# Reading a minibinder interface on a Gilliamella immunity protein

The target is an immunity MXAN-0049 protein domain-containing protein from Gilliamella, or possibly one domain of it. Its binding site consists mostly of strands and loops, where acidic and aromatic side chains mingle.

Target sequence: MNEFEYYIIDRAGDKAYPLIGPQDDSFHTMMYPRTTTRIENPEMTNFKYCEPIPRKPVISDYFSEPESIVSKKIAEVLAPLDIKGIQLIPAEIETHTGDILEDYFYIHIYNYLKAVDREKSKCEADLYDPDSLAWIDRFELDRKVLEKIPLEERLVFKLIEFTTIHLYHKSVVDAIMAVNPQGVLFTKVEDWYF

Starting minibinder, 83 residues: SKEVEKLKKFLKEENDKLNYEEAVKKVKELIKKLAKEAKSYEDFEKMMEDVIDAERSEIAKYLFKSVYAFLKDVVKELRERDE

The predicted pose of the binder on its target:
Amino acid sequence: MNEFEYYIIDRAGDKAYPLIGPQDDSFHTMMYPRTTTRIENPEMTNFKYCEPIPRKPVISDYFSEPESIVSKKIAEVLAPLDIKGIQLIPAEIETHTGDILEDYFYIHIYNYLKAVDREKSKCEADLYDPDSLAWIDRFELDRKVLEKIPLEERLVFKLIEFTTIHLYHKSVVDAIMAVNPQGVLFTKVEDWYF
Amino acid sequence: SKEVEKLKKFLKEENDKLNYEEAVKKVKELIKKLAKEAKSYEDFEKMMEDVIDAERSEIAKYLFKSVYAFLKDVVKELRERDE
């Protein structure tokens, strides 16, 4: 298995998969995605379906907004892997009809790497922060950065350059996809474009 | 552009006053207007760069995270329109 084969996680594009957001009265649920470090004594996070509401929504194993929320099916795959730099925080999701979907987990990722090879990428520099990119059309990962880090410490991470991009090593992707989840898409870095 | 300035203004005004669902809805509406005004995907990219360079608050970053899937859909439509 290639130690440098990475995928980007996204929601699947089928309109039957609902979007979610934090509950109106759950301040910590809104604050955790804005936190860049490990969360001490995390509380249950609370989400709800947001517009547009599909006419016949599929129960999704993955939601991407504001960050990754996964079903127990996926969480049970991730937990025994003891992935460095993530926390699986319990989550509940209120549907449009008022039903509560239980046994979901917010994946709080606090592992950040500056890992874009700017010379081999099509991207636009941030005007003020030299470590950031204002936009990425497509990119390659910087092998020199990654090879200095043991694989077990970079299985899942966010790009410092563009923090909405979450990278998953193939070993984790294979484990997740083996349980046939609904609503999640993994795209190889070399095949990804914005 | 006028639509770019509207999005910048909204993001600046939402700092520390976040009503999540309403803010996300408004950001999506403004992005959709940018996409309608954009001459091409490349033009839209420049509009978004301008906004991102201007609105650097943690609230703005949070809202962009919250609309990322929508933004990908918009870009897909723009690329198809360019074809």

Every structure and outcome here is computed, and none has been checked by experiment. Each candidate is built from and compared with the reference, the best design so far. Substitutions always belong to the binder.

## Helices 3 and 4 and their acidic neighbours

What does Lys72Arg do in helix 4?

Prediction: Modelled affinity rises, and Arg72 joins the reference. Lysine hydrogen-bonds to the backbone of target Tyr193, whereas arginine forms a salt bridge with target Asp10 and lies against Trp192 and Phe194.

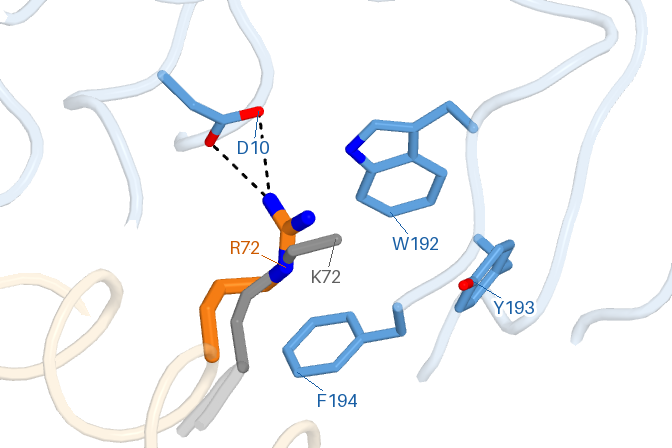
Lys72Arg, with the old side chain gray, the new one orange, and target Asp10, Trp192, Tyr193 and Phe194 blue. Throughout, dashed lines are the polar contacts of just the one model drawn; some don't hold up in repeat predictions, and the text doesn't count them.

And Phe70Arg, in the same helix?

Prediction: It is expected to hurt badly. Phenylalanine rests on target Leu19 and Pro52, a nonpolar patch probably unsuited to a charge. The candidate cannot be placed reliably, so its new contacts are unknown.

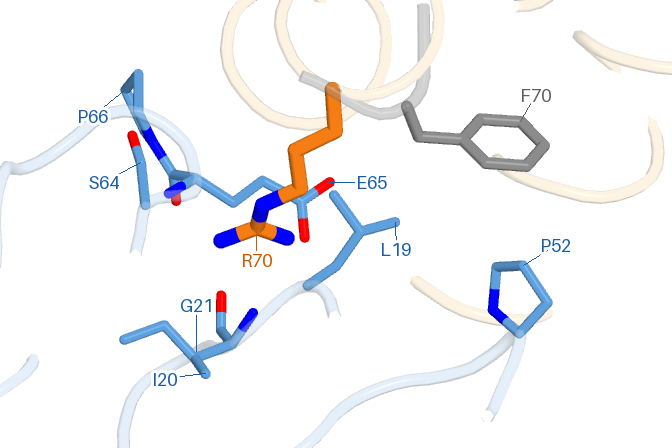
Phe70Arg, laid onto the earlier pose, near target Leu19, Pro52 and Pro66.

What about Tyr41Arg in helix 3?

Prediction: Computed affinity hardly moves. Tyrosine hydrogen-bonds to target Trp135 and Asp137, while arginine only grazes Asp137, suggesting that those bonds are dispensable.

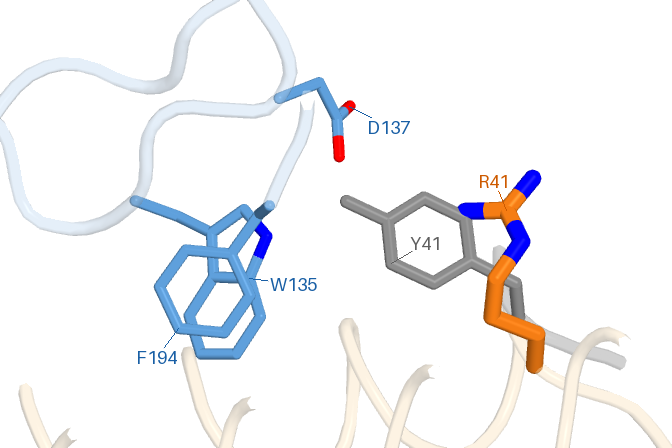
Tyr41Arg beside target Trp135, Asp137 and Phe194.

How does Glu45Arg/Ala69Ser fare, spanning both helices?

Prediction: The pair is expected to help and is carried forward. Glu45 sits near the like charges of target Glu124 and Asp137; arginine forms a salt bridge with Glu124 and retains the packing against Trp135. Ser69 hydrogen-bonds to target Glu65 through both backbone and side chain, where alanine simply rests against it. Either substitution could supply the gain.

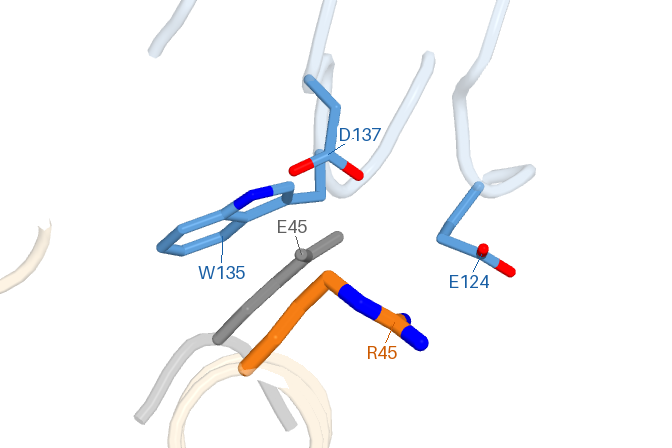
Glu45Arg beside target Glu124, Trp135 and Asp137.

One turn along helix 3, what follows from Glu49Leu?

Prediction: Expected affinity holds level, so the reference stands. Leucine removes another negative charge near target Glu124, while trading contact with Trp135 for Ala134.

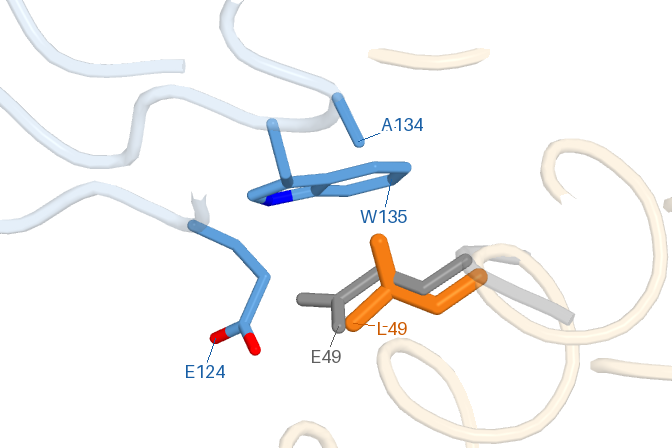
Glu49Leu among target Glu124, Ala134 and Trp135.

What if the substitution is polar, Glu49Gln?

Prediction: Little change is expected here either. Glutamine also removes the charge and hydrogen-bonds to the backbone of target Ala125. Repulsion at this position apparently costs little, and Glu49 stays.

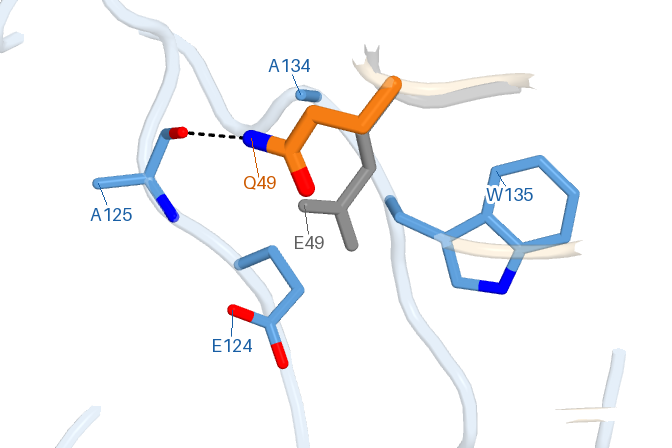
Glu49Gln with target Glu124, Ala125, Ala134 and Trp135.

## The aromatic contacts and their surroundings

What happens with Tyr20Ile/Leu71Trp, in helices 2 and 4?

Prediction: Modelled affinity falls sharply. Tyr20 nestles against target Gly21, Pro22, Cys50 and Pro66; isoleucine meets Met30 instead, and the binder shifts. Trp71 keeps leucine's target partners, Trp135 and Phe194. Losing the tyrosine is a plausible cause, but so is the added bulk at 71.

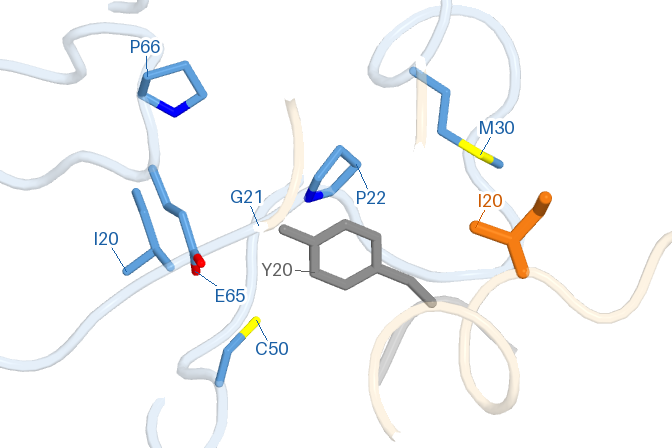
Tyr20Ile near target Gly21, Pro22, Met30, Cys50 and Pro66.

What does the reversal Arg72Lys bring?

Prediction: It is expected to hurt. This time lysine keeps the salt bridge to target Asp10 and touches Phe194, but loses Trp192 and the Tyr193 backbone bond. Charge alone therefore seems insufficient: arginine's broad, flat tip may suit these aromatic neighbours better.

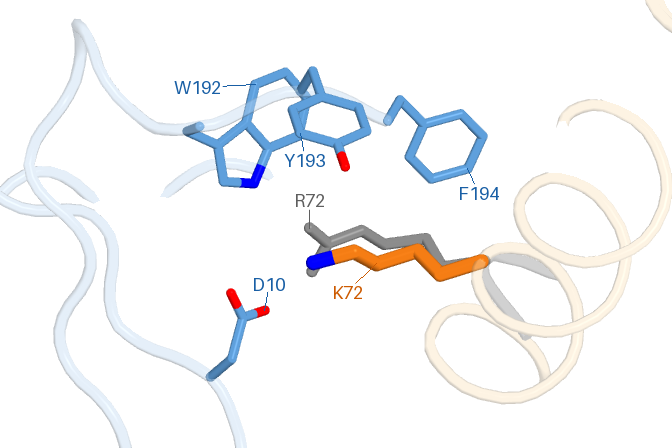
Arg72Lys with target Asp10, Trp192, Tyr193 and Phe194.

Over in helix 1, what comes of Asn15Ala?

Prediction: Computed affinity rises, and Ala15 is kept. Asparagine has no steady target partner, and alanine merely brushes target Phe27. However, binder Asn19 and Tyr20 now meet target Asp25, Tyr20 through a bond between backbones, so the benefit may be indirect.

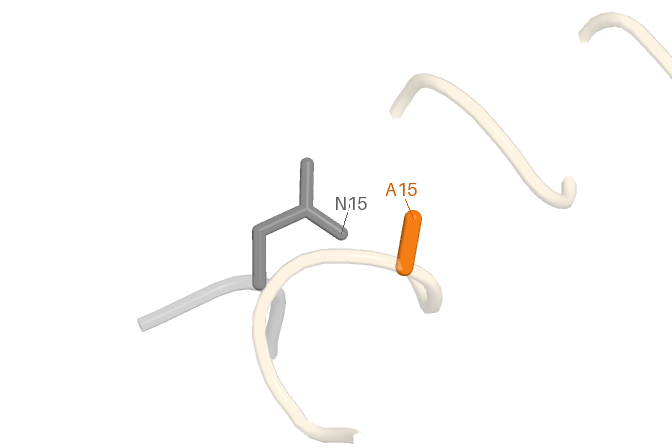
Asn15Ala, with the old binder laid onto the new pose.

How does Arg45Tyr compare in helix 3?

Prediction: Expected affinity falls. Tyrosine still lies against target Glu124 and Trp135, but a hydrogen bond replaces the Glu124 salt bridge, and binder Tyr20 loses its backbone bond to target Asp25. The acidic surroundings of position 45 probably favor a positive charge.

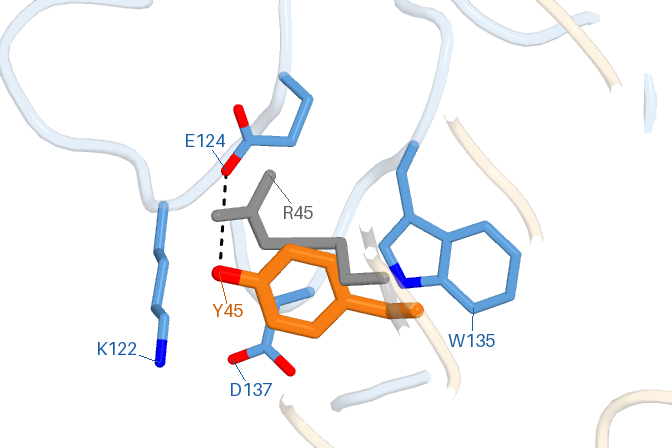
Arg45Tyr beside target Lys122, Glu124, Trp135 and Asp137.

What is the effect of Ile59Leu, early in helix 4?

Prediction: Modelled affinity stays about the same, and Ile59 remains. Leucine gives up isoleucine's contact with target Phe27. New packing elsewhere, including binder Tyr62 against target Pro22, may compensate.

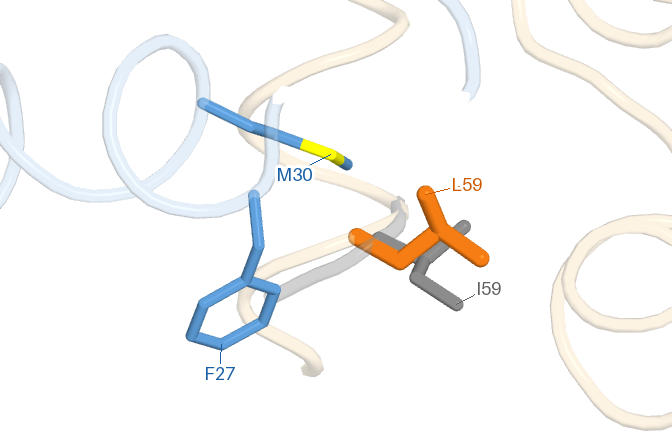
Ile59Leu near target Phe27 and Met30.

Where does Glu21Tyr/Arg72Phe lead, with rings replacing charges?

Prediction: Computed affinity falls. In helix 2, Tyr21 gives up a salt bridge to target Lys48 but bonds to the backbones of target Gly21 and Pro22. Phe72 retains only Phe194 among arginine's target partners. That loss fits the earlier preference for Arg72, though the two effects cannot be separated.

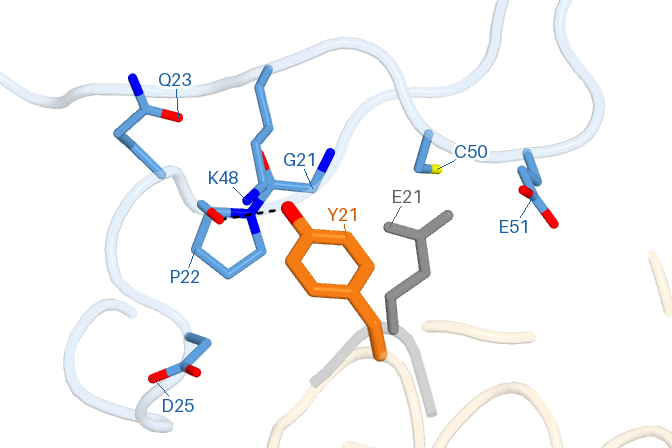
Glu21Tyr among target Gly21, Pro22, Asp25, Lys48 and Cys50.

## Around target Trp135 and Phe194

What does Leu71Ile change in helix 4?

Prediction: Expected affinity is essentially unchanged, and Leu71 stays. Isoleucine keeps target Phe194 but loses Trp135, so touching both rings from here appears optional.

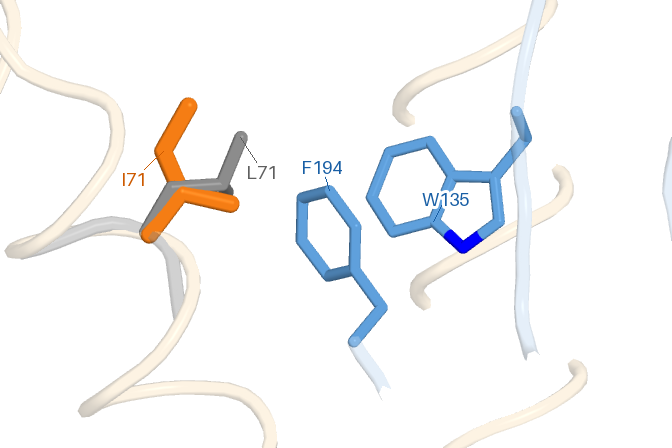
Leu71Ile beside target Trp135 and Phe194.

And Arg45Lys/Asp53Phe, both in helix 3?

Prediction: The pair is expected neither to help nor to hurt, and is set aside. Lysine keeps the salt bridge to target Glu124 and adds one to Asp137, but approaches the positive Lys122. Phe53 sheds aspartate's repulsion with target Asp126 and its bond to the Leu127 backbone, resting against both residues and Ala134. Gains and losses may cancel.

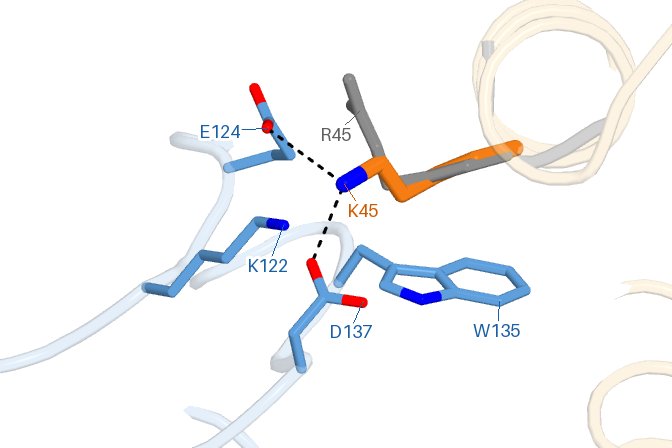
Arg45Lys with target Lys122, Glu124, Trp135 and Asp137.

How does Asn19Tyr/Tyr68Leu turn out?

Prediction: Modelled affinity roughly matches the reference, which stands. Either side chain at loop position 19 touches target Asp25. In helix 4, Leu68 retains target Phe194 while losing tyrosine's contacts with Thr164 and Glu65.

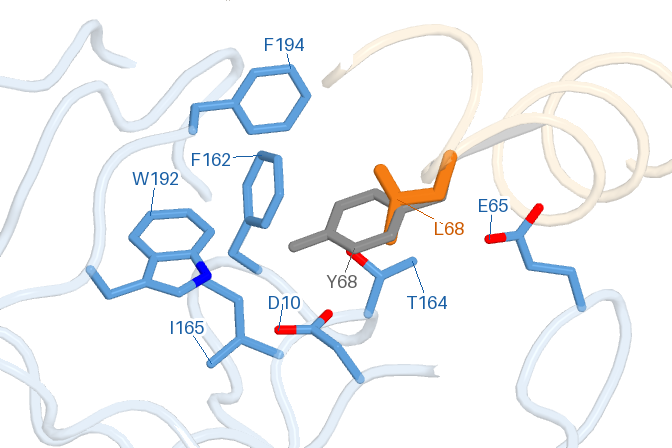
Tyr68Leu near target Glu65, Thr164 and Phe194.

## Helix 2 and the patch at target Asp137

What results from Tyr20Asp/Lys28Phe in helix 2?

Prediction: Computed affinity falls steeply. Tyr20 contacts target Gly21, Pro22, Asp25, Phe27 and Pro66, whereas aspartate scarcely reaches Arg34 in a shifted pose. Position 28 makes only glancing contact either way. Loss of the tyrosine is the likelier cause, although no candidate isolates it.

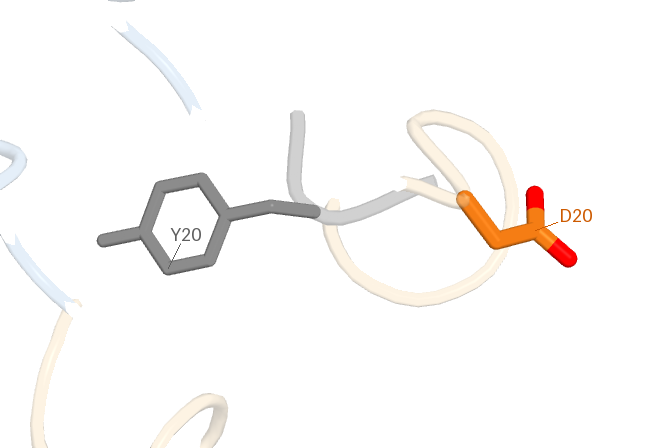
Tyr20Asp, with the old binder superimposed on the new pose.

What does Tyr41Arg do in the present reference?

Prediction: Again, no real change is expected, and Tyr41 stays. Arginine replaces tyrosine's hydrogen bonds with a salt bridge to target Asp137. It also nears target Lys122, and binder Arg79 loses its own bridge to Asp137, perhaps offsetting any gain.

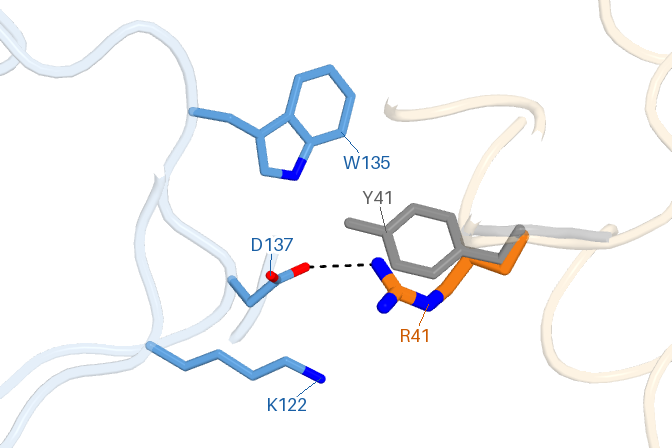
Tyr41Arg beside target Lys122, Trp135 and Asp137.

What about Arg79Leu in helix 4?

Prediction: It is expected to hurt greatly. Arginine links target Asp137, by a salt bridge, with the Phe194 backbone, by a hydrogen bond. Leucine holds no stable contact and the binder moves, suggesting that Arg79 anchors the pose.

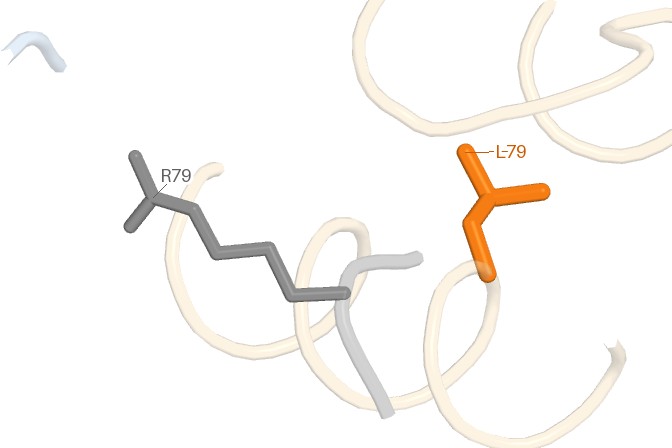
Arg79Leu, with the old binder overlaid on the new pose.

## The whole interface

The best design carries Asn15Ala/Glu45Arg/Ala69Ser/Lys72Arg. Its predicted affinity is far above that of the start, and its interface is modelled with confidence.

Its sequence: SKEVEKLKKFLKEEADKLNYEEAVKKVKELIKKLAKEAKSYEDFRKMMEDVIDAERSEIAKYLFKSVYSFLRDVVKELRERDE

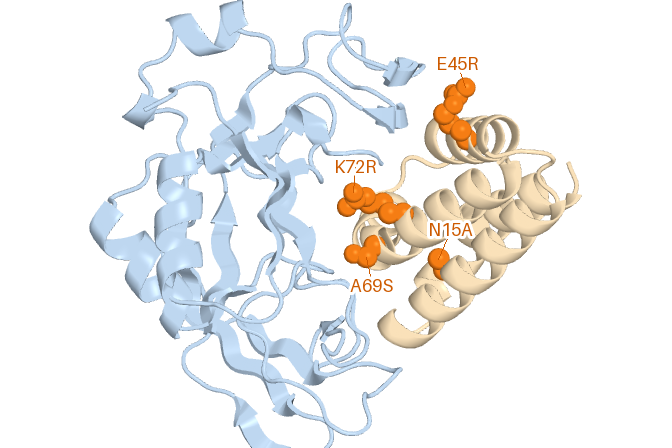
The final complex, with the target pale blue, the binder pale orange, and side chains differing from the start as orange spheres.

What, then, does this target want? The predictions favor arginine at binder position 72, reaching target Asp10, Trp192 and Phe194, and at 79, tying target Asp137 to the Phe194 backbone. They favor a positive side chain at 45, facing target Glu124, and a small alanine at 15. Serine at 69 bonds to target Glu65, though its own contribution is unresolved. The nonpolar ring of Phe70 appears important, as does Tyr20, on the evidence of paired substitutions.

Binder positions 41, 49 and 59 tolerate the alternatives tried, as do 19, 53 and 68 within their pairs, and 71 accepts isoleucine. The predictions discourage putting arginine at 70, shrinking Tyr20, removing the positive charge at 45 or 79, and replacing Arg72, even with lysine.